Client: The target has a phenylalanine on a loop, right beside a proline, where my nanobody sits. The protein is a Ribonuclease P protein component from the Parcubacteria group.

Target sequence: MLNAINRLTKKRDIQAVFKKGRWQDAPFLTIKFLLSQGHASRFCFSISNKVSKLAIKRNLIKRRLRHAIRELLPQIKIGYDVVAIVKPEIIKASYQEIEQALEQALRQAGLLSC

Starting nanobody: QVQLQESGGGLVQPGGSLRLSCAASGSILGFRLTGWYRQPPGKQREWVATIYTSGSIYYADSVKGRFAISRDNAKNTVYLQMNDLKPEDTAVYYCNALRSLSSSWGQGTQVTVSS

Backbone model:
């Protein structure tokens, strides 16, 4: 599970990412990101009914994304607010493909240290 | 560390086609994914297409239906077939590969679409 310090939850903060943030397109998802004043980077996953109408599937996708972020966290730069907007194609993807797409999106956005 | 070299760029008229090649110095069987990116003049680099080890393929919305990514494992080469080219496709095109420990980039190839 993703620790509370790494969760982006406040509506005002999420709206700021959409209004002011940069974006990076990728397979399965688009990330929007904004440099914040905090020490920890925070993540929000946006998964709509267009991706799946089944809550059990949407929850599985959220768990896979949170697990992938947790494994990448040592490499992720501090101070960013990140919203991952999930695309319908993710339904057909393996966990490995999801994790690799997220890693490359963060790397391309300049959010990884190495 | 694997080296990547792009080729096949050039000047082409709108509606034309080009095929880009990304040659690897070693086996591409170890790549988790390979992708194409492009940097238009004065803009940041943007994602174009990705092919995974599994063979799964994905495209940016702006190129769907016009571009096709493929690979030839025997030649250690990944291709980008670009059809129906438009002036907004003008960019330096880069290939990128993700391995278990690292990501590698080529030096880029220029594509110019101009009448």
């Amino acid at each position: 599970m993703l620790n509370a310090i790494n969760r982006l939850t406040k509506k005002r903060d999420i709206q700021a990412v959409f209004k002011k943030g940069r974006w990076q397109d990728a397979p399965f998802l688009t990330i929007k990101f904004l440099l914040s004043q905090g020490h920890a980077s925070r993540f929000c996953f946006s998964i709509s009914n267009k991706v799946s109408k089944l809550a059990i599937k949407r929850n599985l996708i959220k768990r896979r994304l949170r697990h992938a972020i947790r494994e990448l966290l040592p490499q992720i730069k501090i101070g960013y607010d990140v919203v991952a907007i999930v695309k319908p194609e993710i339904i057909k993807a393996s966990y490995q493909e999801i994790e690799q797409a997220l890693e490359q999106a963060l790397r391309q956005a300049g959010l990884l240290s190495c | 560390q694997v080296q990547l070299q792009e080729s096949g760029g050039g000047l082409v008229q709108p509606g034309g086609s080009l095929r880009l090649s990304c040659a690897a110095s070693g086996s591409i069987l170890g790549f988790r994914l390979t992708g194409w990116y492009r940097q238009p003049p004065g803009k940041q680099r943007e994602w174009v297409a990705t092919i995974y080890t599994s063979g799964s393929i994905y495209y940016a919305d702006s190129v769907k239906g016009r571009f096709a990514i493929s690979r030839d494992n025997a030649k250690n080469t990944v291709y980008l077939q670009m059809n129906d080219l438009k002036p907004e496709d003008t960019a330096v095109y880069y290939c990128n590969a993700l391995r278990s420990l690292s990501s590698s980039w080529g030096q880029g190839t220029q594509v110019t679409v101009s009448s």

Consultant: That is the target's F28, numbering each chain sequentially rather than by an antibody scheme. The site spans its loop and a helix carrying E97, Q100, E103 and Q104. Every complex here is modelled, so structures and binding outcomes are predictions, not measurements.

Client: True or false: Y to H at position 52, in CDR2, costs binding.

Consultant: True, a large loss is predicted. The binder's Y52 lies against the target's F28 and E97 and hydrogen-bonds to the E97 backbone. With histidine, no reliable placement emerges; perhaps its ring is too small and polar.

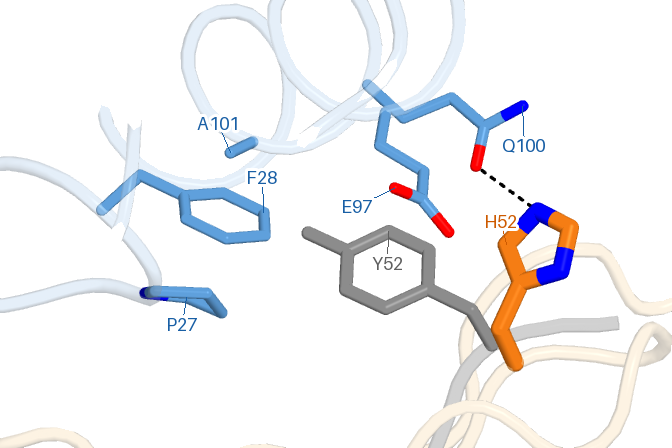
Y to H at position 52 near target F28 and E97, with the old side chain gray, the new orange and target residues blue. Here and below, any dashes link polar atoms that lie close in one sampled model; a bond that most other predictions lack is treated as absent in the text.

Client: Does Y to F at position 52 leave affinity intact?

Consultant: Predicted affinity actually rises sharply. The backbone hydrogen bond goes, but the ring keeps the target's F28 and E97 and adds P27. A wholly nonpolar ring probably settles better against that loop. This becomes the working design.

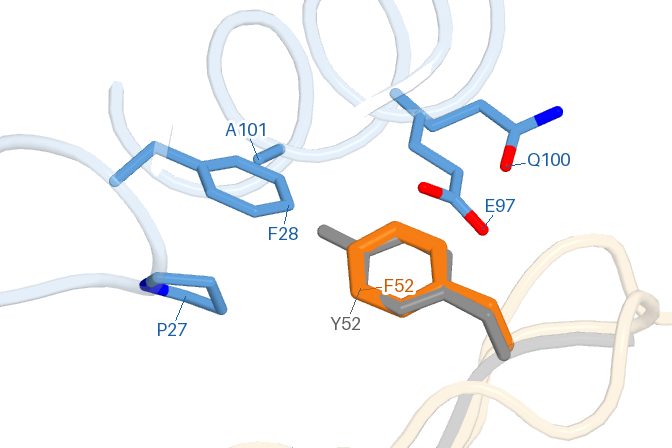
Y to F at position 52, beside target P27, F28 and E97.

Client: How does R to S at position 32, in CDR1, affect recognition?

Consultant: Predicted recognition is essentially the same. In the working design, arginine simply rests against the target's Q100, and serine does too. We keep arginine.

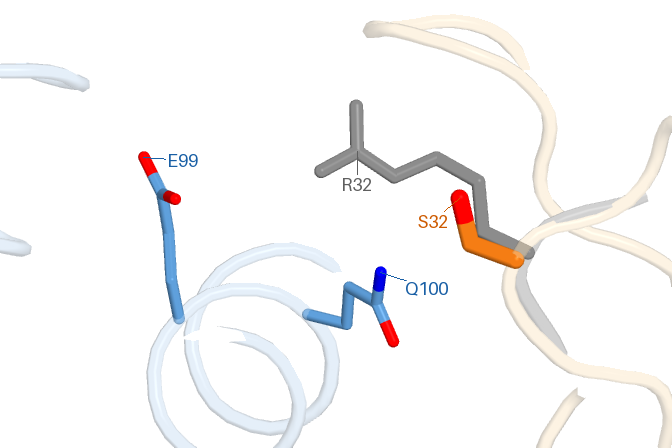
R to S at position 32, near target E99 and Q100.

Client: True or false: L to I at position 98, in CDR3, costs binding.

Consultant: True, modelled binding drops. Contact slides from the target's E103 and Q104 to Q104 and R107, and the binder's T50 replaces its N96 in hydrogen-bonding to Q104. Branching nearer the backbone may fit this helix less well. Leucine stays.

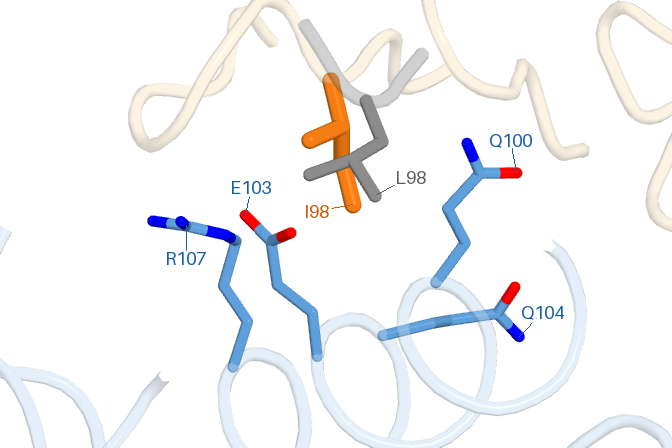
L to I at position 98, near target E103, Q104 and R107.

Client: Does Y to F at position 58, in CDR2, preserve affinity?

Consultant: Yes, predicted affinity holds. The ring keeps the target's F28 but trades P27 and E89 for K92 and A93. The binder's F52 also loses P27, and its D61 nears the like-charged target E89. With no net gain, the swap is dropped.

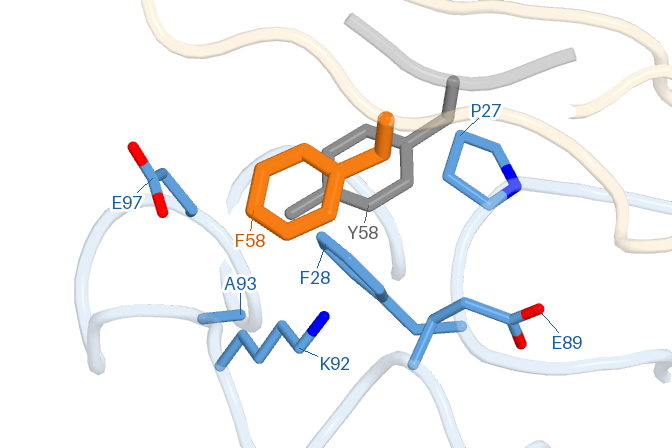
Y to F at position 58, near target F28, E89, K92 and A93.

Client: What happens to recognition with L to R at position 33, in CDR1, plus T to I at 50, in CDR2?

Consultant: It is predicted to suffer badly. The binder's L33 lies against the target's Q100 and Q104, and its T50 against P27; this candidate has no dependable binding position. Added charge or bulk could be responsible, but the swaps cannot be separated.

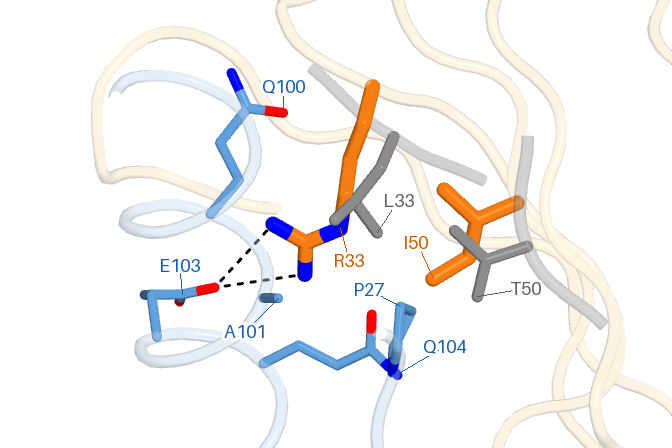
L to R at 33 and T to I at 50, near target P27, Q100 and Q104.

Client: True or false: Y to S at position 58 with S to G at 102, in CDR3, costs binding.

Consultant: False, it gains predicted binding. Serine keeps the target's P27 while giving up F28 and E89, and position 102 only grazes the target's R107 either way. The contacts don't explain the gain, so neither swap gets sole credit. Both enter the working design.

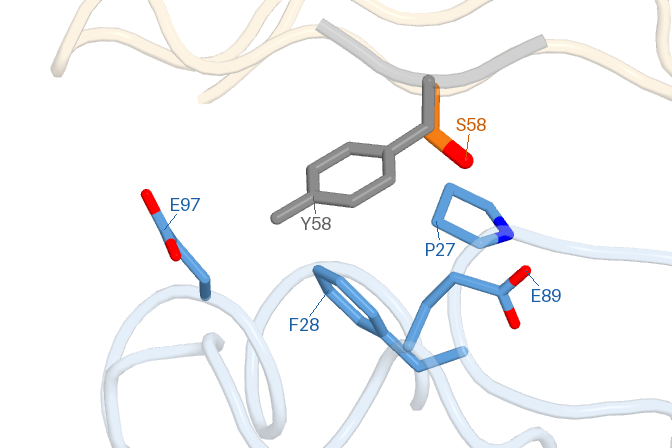
Y to S at position 58, near target P27, F28 and E89.

Client: Does affinity survive L to H at position 33 with S to L at 58?

Consultant: No, predicted affinity falls steeply. The originals touch the target's Q100 and Q104, and its P27, respectively; the candidate finds no convincing placement. Losing the binder's L33 again is suggestive, though it never changes alone.

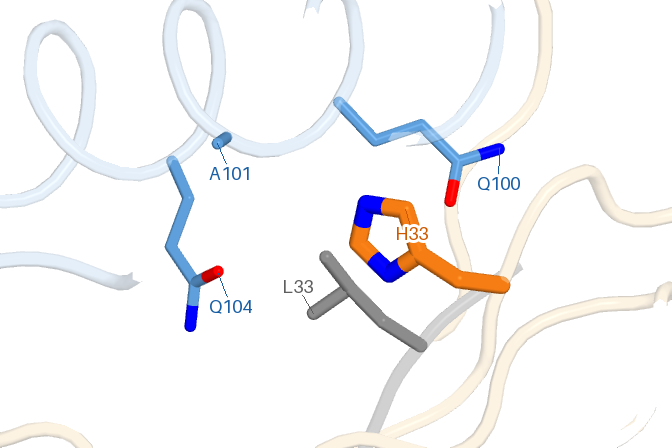
L to H at position 33, near target Q100, A101 and Q104.

Client: Help me understand R to G at position 32 together with F to L at 52.

Consultant: Modelled recognition suffers greatly. Glycine loses arginine's contact with the target's Q100 and the salt bridge it now makes to E103. Leucine keeps target F28 and E97 and adds A93, but loses P27 and A101. The binder shifts, and despite new contacts elsewhere, its S54 and S56 stop hydrogen-bonding to E97. The flat ring may help hold CDR2 in place.

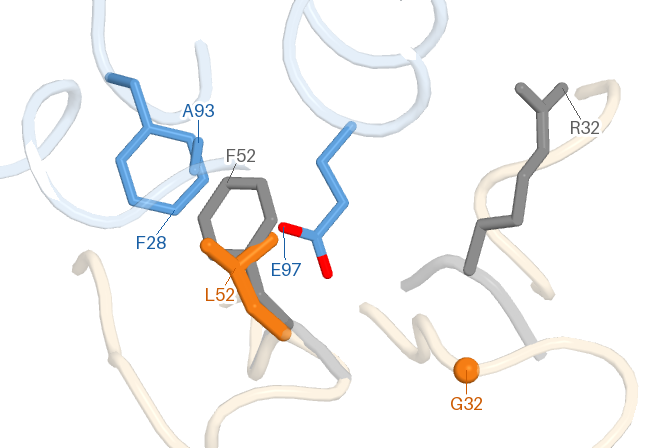
F to L at 52 and R to G at 32, with the old binder overlaid on the new pose, near target F28, A93 and E97.

Client: True or false: F to I at position 52 with S to Y at 56, also in CDR2, costs binding.

Consultant: True, the predicted loss is large, with no trustworthy pose. The candidate removes both the ring spanning the target's loop and helix and a serine hydrogen-bonded to the target's E97. Poorer filling at 52 or crowding at 56 could each contribute.

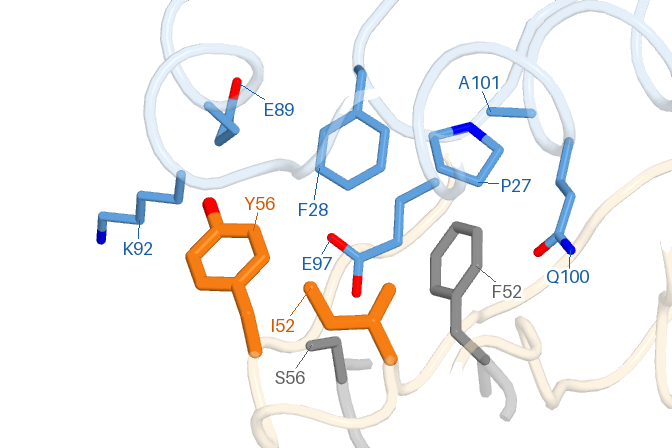
F to I at 52 and S to Y at 56, near target P27, F28, E97 and A101.

Client: Is affinity intact after S to A at position 54, in CDR2, and S to T at 103, in CDR3?

Consultant: Yes, it is predicted to hold. Alanine loses the hydrogen bond to the target's E97, while threonine turns a glancing touch on target Q104 and R107 into firmer contact with R107. Either both matter little or they cancel. Neither is kept.

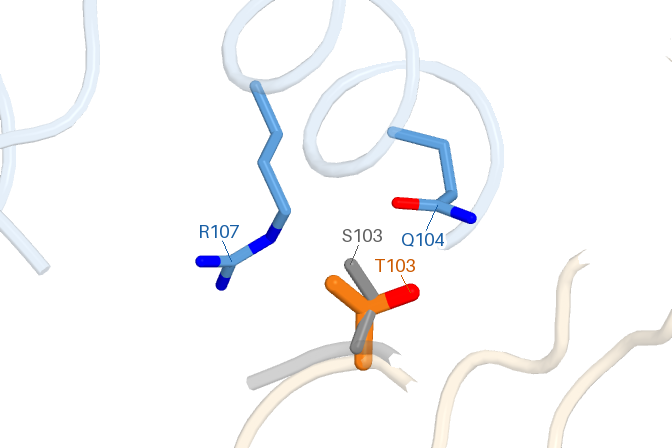
S to T at position 103, near target Q104 and R107.

Client: How does S to N at position 103 affect recognition?

Consultant: It looks essentially unchanged in the prediction. Asparagine hydrogen-bonds to the target's Q104 and leans on R107, both of which serine only brushes. Extra contact here apparently buys little, so serine stays.

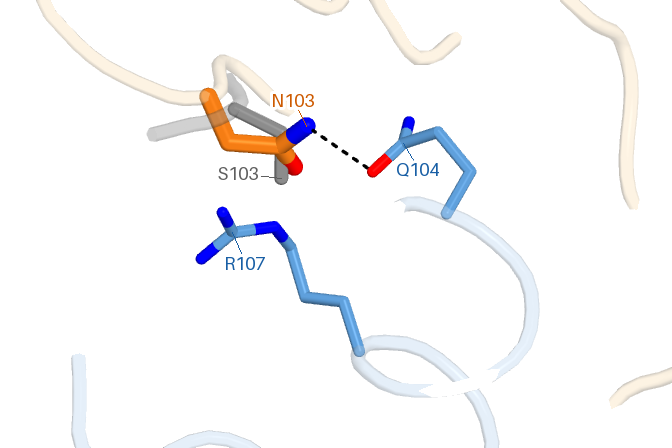
S to N at position 103, near target Q104 and R107.

Client: True or false: S to E at position 54 with G to S at 102 costs binding.

Consultant: True, predicted binding declines, although the binder's Y37 gains a hydrogen bond to the target's Q104. Glutamate replaces the hydrogen bond to target E97 with a faint touch, plausibly through charge repulsion. Position 102 still skims target R107, but losing glycine may matter too.

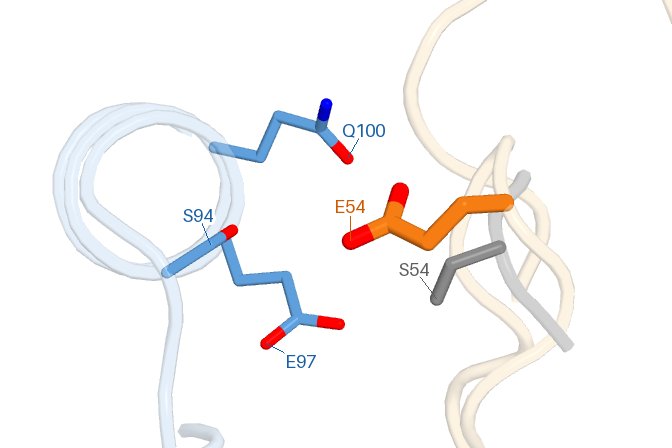
S to E at position 54, near target S94, E97 and Q100.

Client: Does S to G at position 56 leave affinity intact?

Consultant: Yes, computed affinity is about the same. Glycine hardly reaches the target's E97, so serine's hydrogen bond seems dispensable, perhaps because the binder's S54 remains. The working design stands.

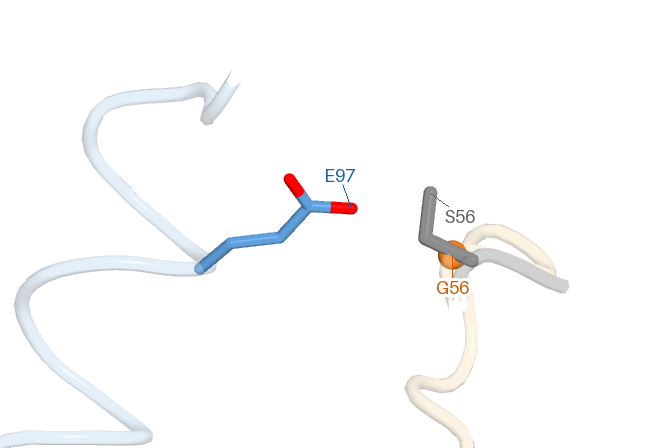
S to G at position 56, beside target E97.

Client: And recognition with R to K at position 32 plus L to G at 101, in CDR3?

Consultant: It is predicted to improve. Lysine keeps arginine's contact with the target's Q100 and its salt bridge to E103, while neither residue at 101 steadily touches the target. The contacts leave the gain unexplained, and both swaps join the working design.

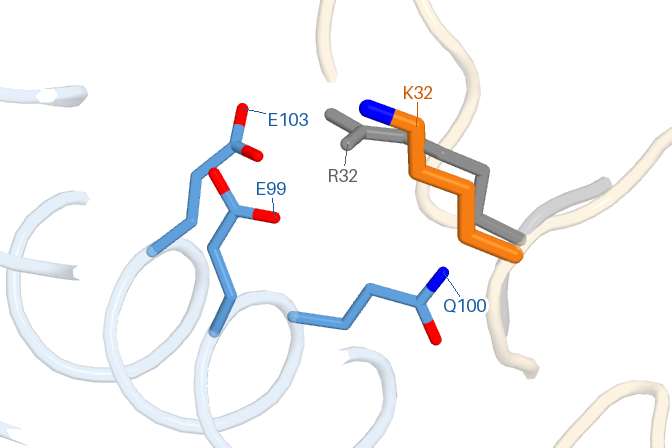
R to K at position 32, near target Q100 and E103.

Client: True or false: S to K at position 58 with L to S at 98 costs binding.

Consultant: True, heavily so in the prediction. Lysine keeps the target's P27 and adds F28, but loses the hydrogen bond serine now makes to E89. Serine at 98 abandons leucine's contacts with target Q100, E103 and Q104. Small gains elsewhere don't compensate. Lost helix coverage is a plausible cause, though lysine may contribute.

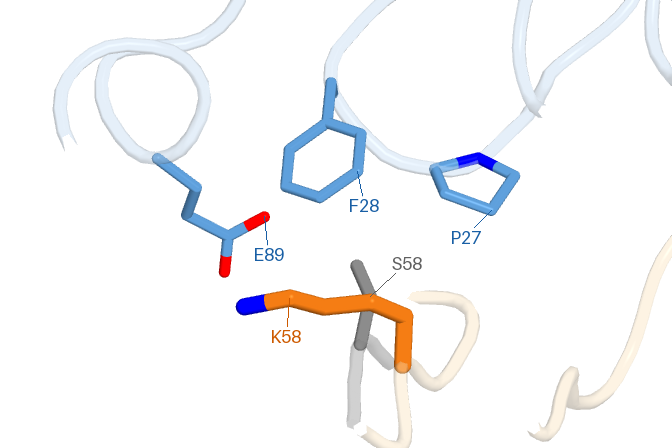
S to K at position 58, near target P27, F28 and E89.

Client: Which design comes out best overall?

Consultant: The one carrying K32, F52, S58, G101 and G102. It is predicted to bind far better than the start, with a confidently modelled interface.

Final sequence: QVQLQESGGGLVQPGGSLRLSCAASGSILGFKLTGWYRQPPGKQREWVATIFTSGSISYADSVKGRFAISRDNAKNTVYLQMNDLKPEDTAVYYCNALRSGGSSWGQGTQVTVSS

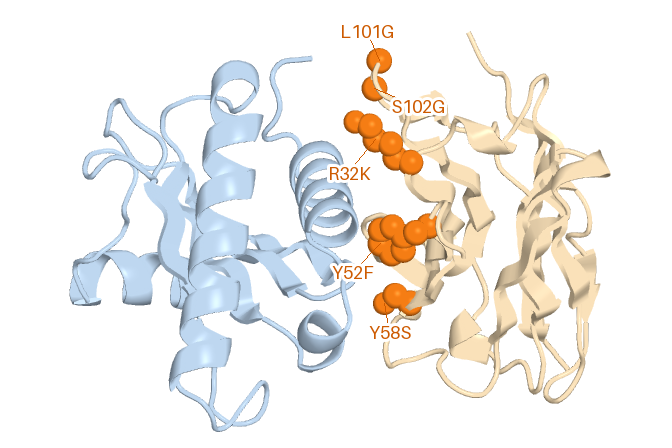
The final complex, with the target pale blue, the binder pale orange and side chains differing from the start as orange spheres.

Client: So what does this target want?

Consultant: The predictions most clearly favor phenylalanine at binder position 52, against the target's P27, F28, E97 and A101. They also favor leucine at 98 along the helix and, less certainly, at 33. Lysine at 32, serine at 58 and glycines at 101 and 102 are supported only as paired swaps. Small residues at 54 and 56 suit the area around target E97.

The binder's W47 and T50 cover target P27, its Y37 and W105 meet Q108, its K64 pairs with E89, and its N96 hydrogen-bonds to Q104, though none is varied alone.

The predictions disfavor histidine or tyrosine at 52 and isoleucine at 98. On evidence from pairs, they also discourage aliphatic residues at 52, polar replacements for either leucine, and an acidic side chain facing the target's E97.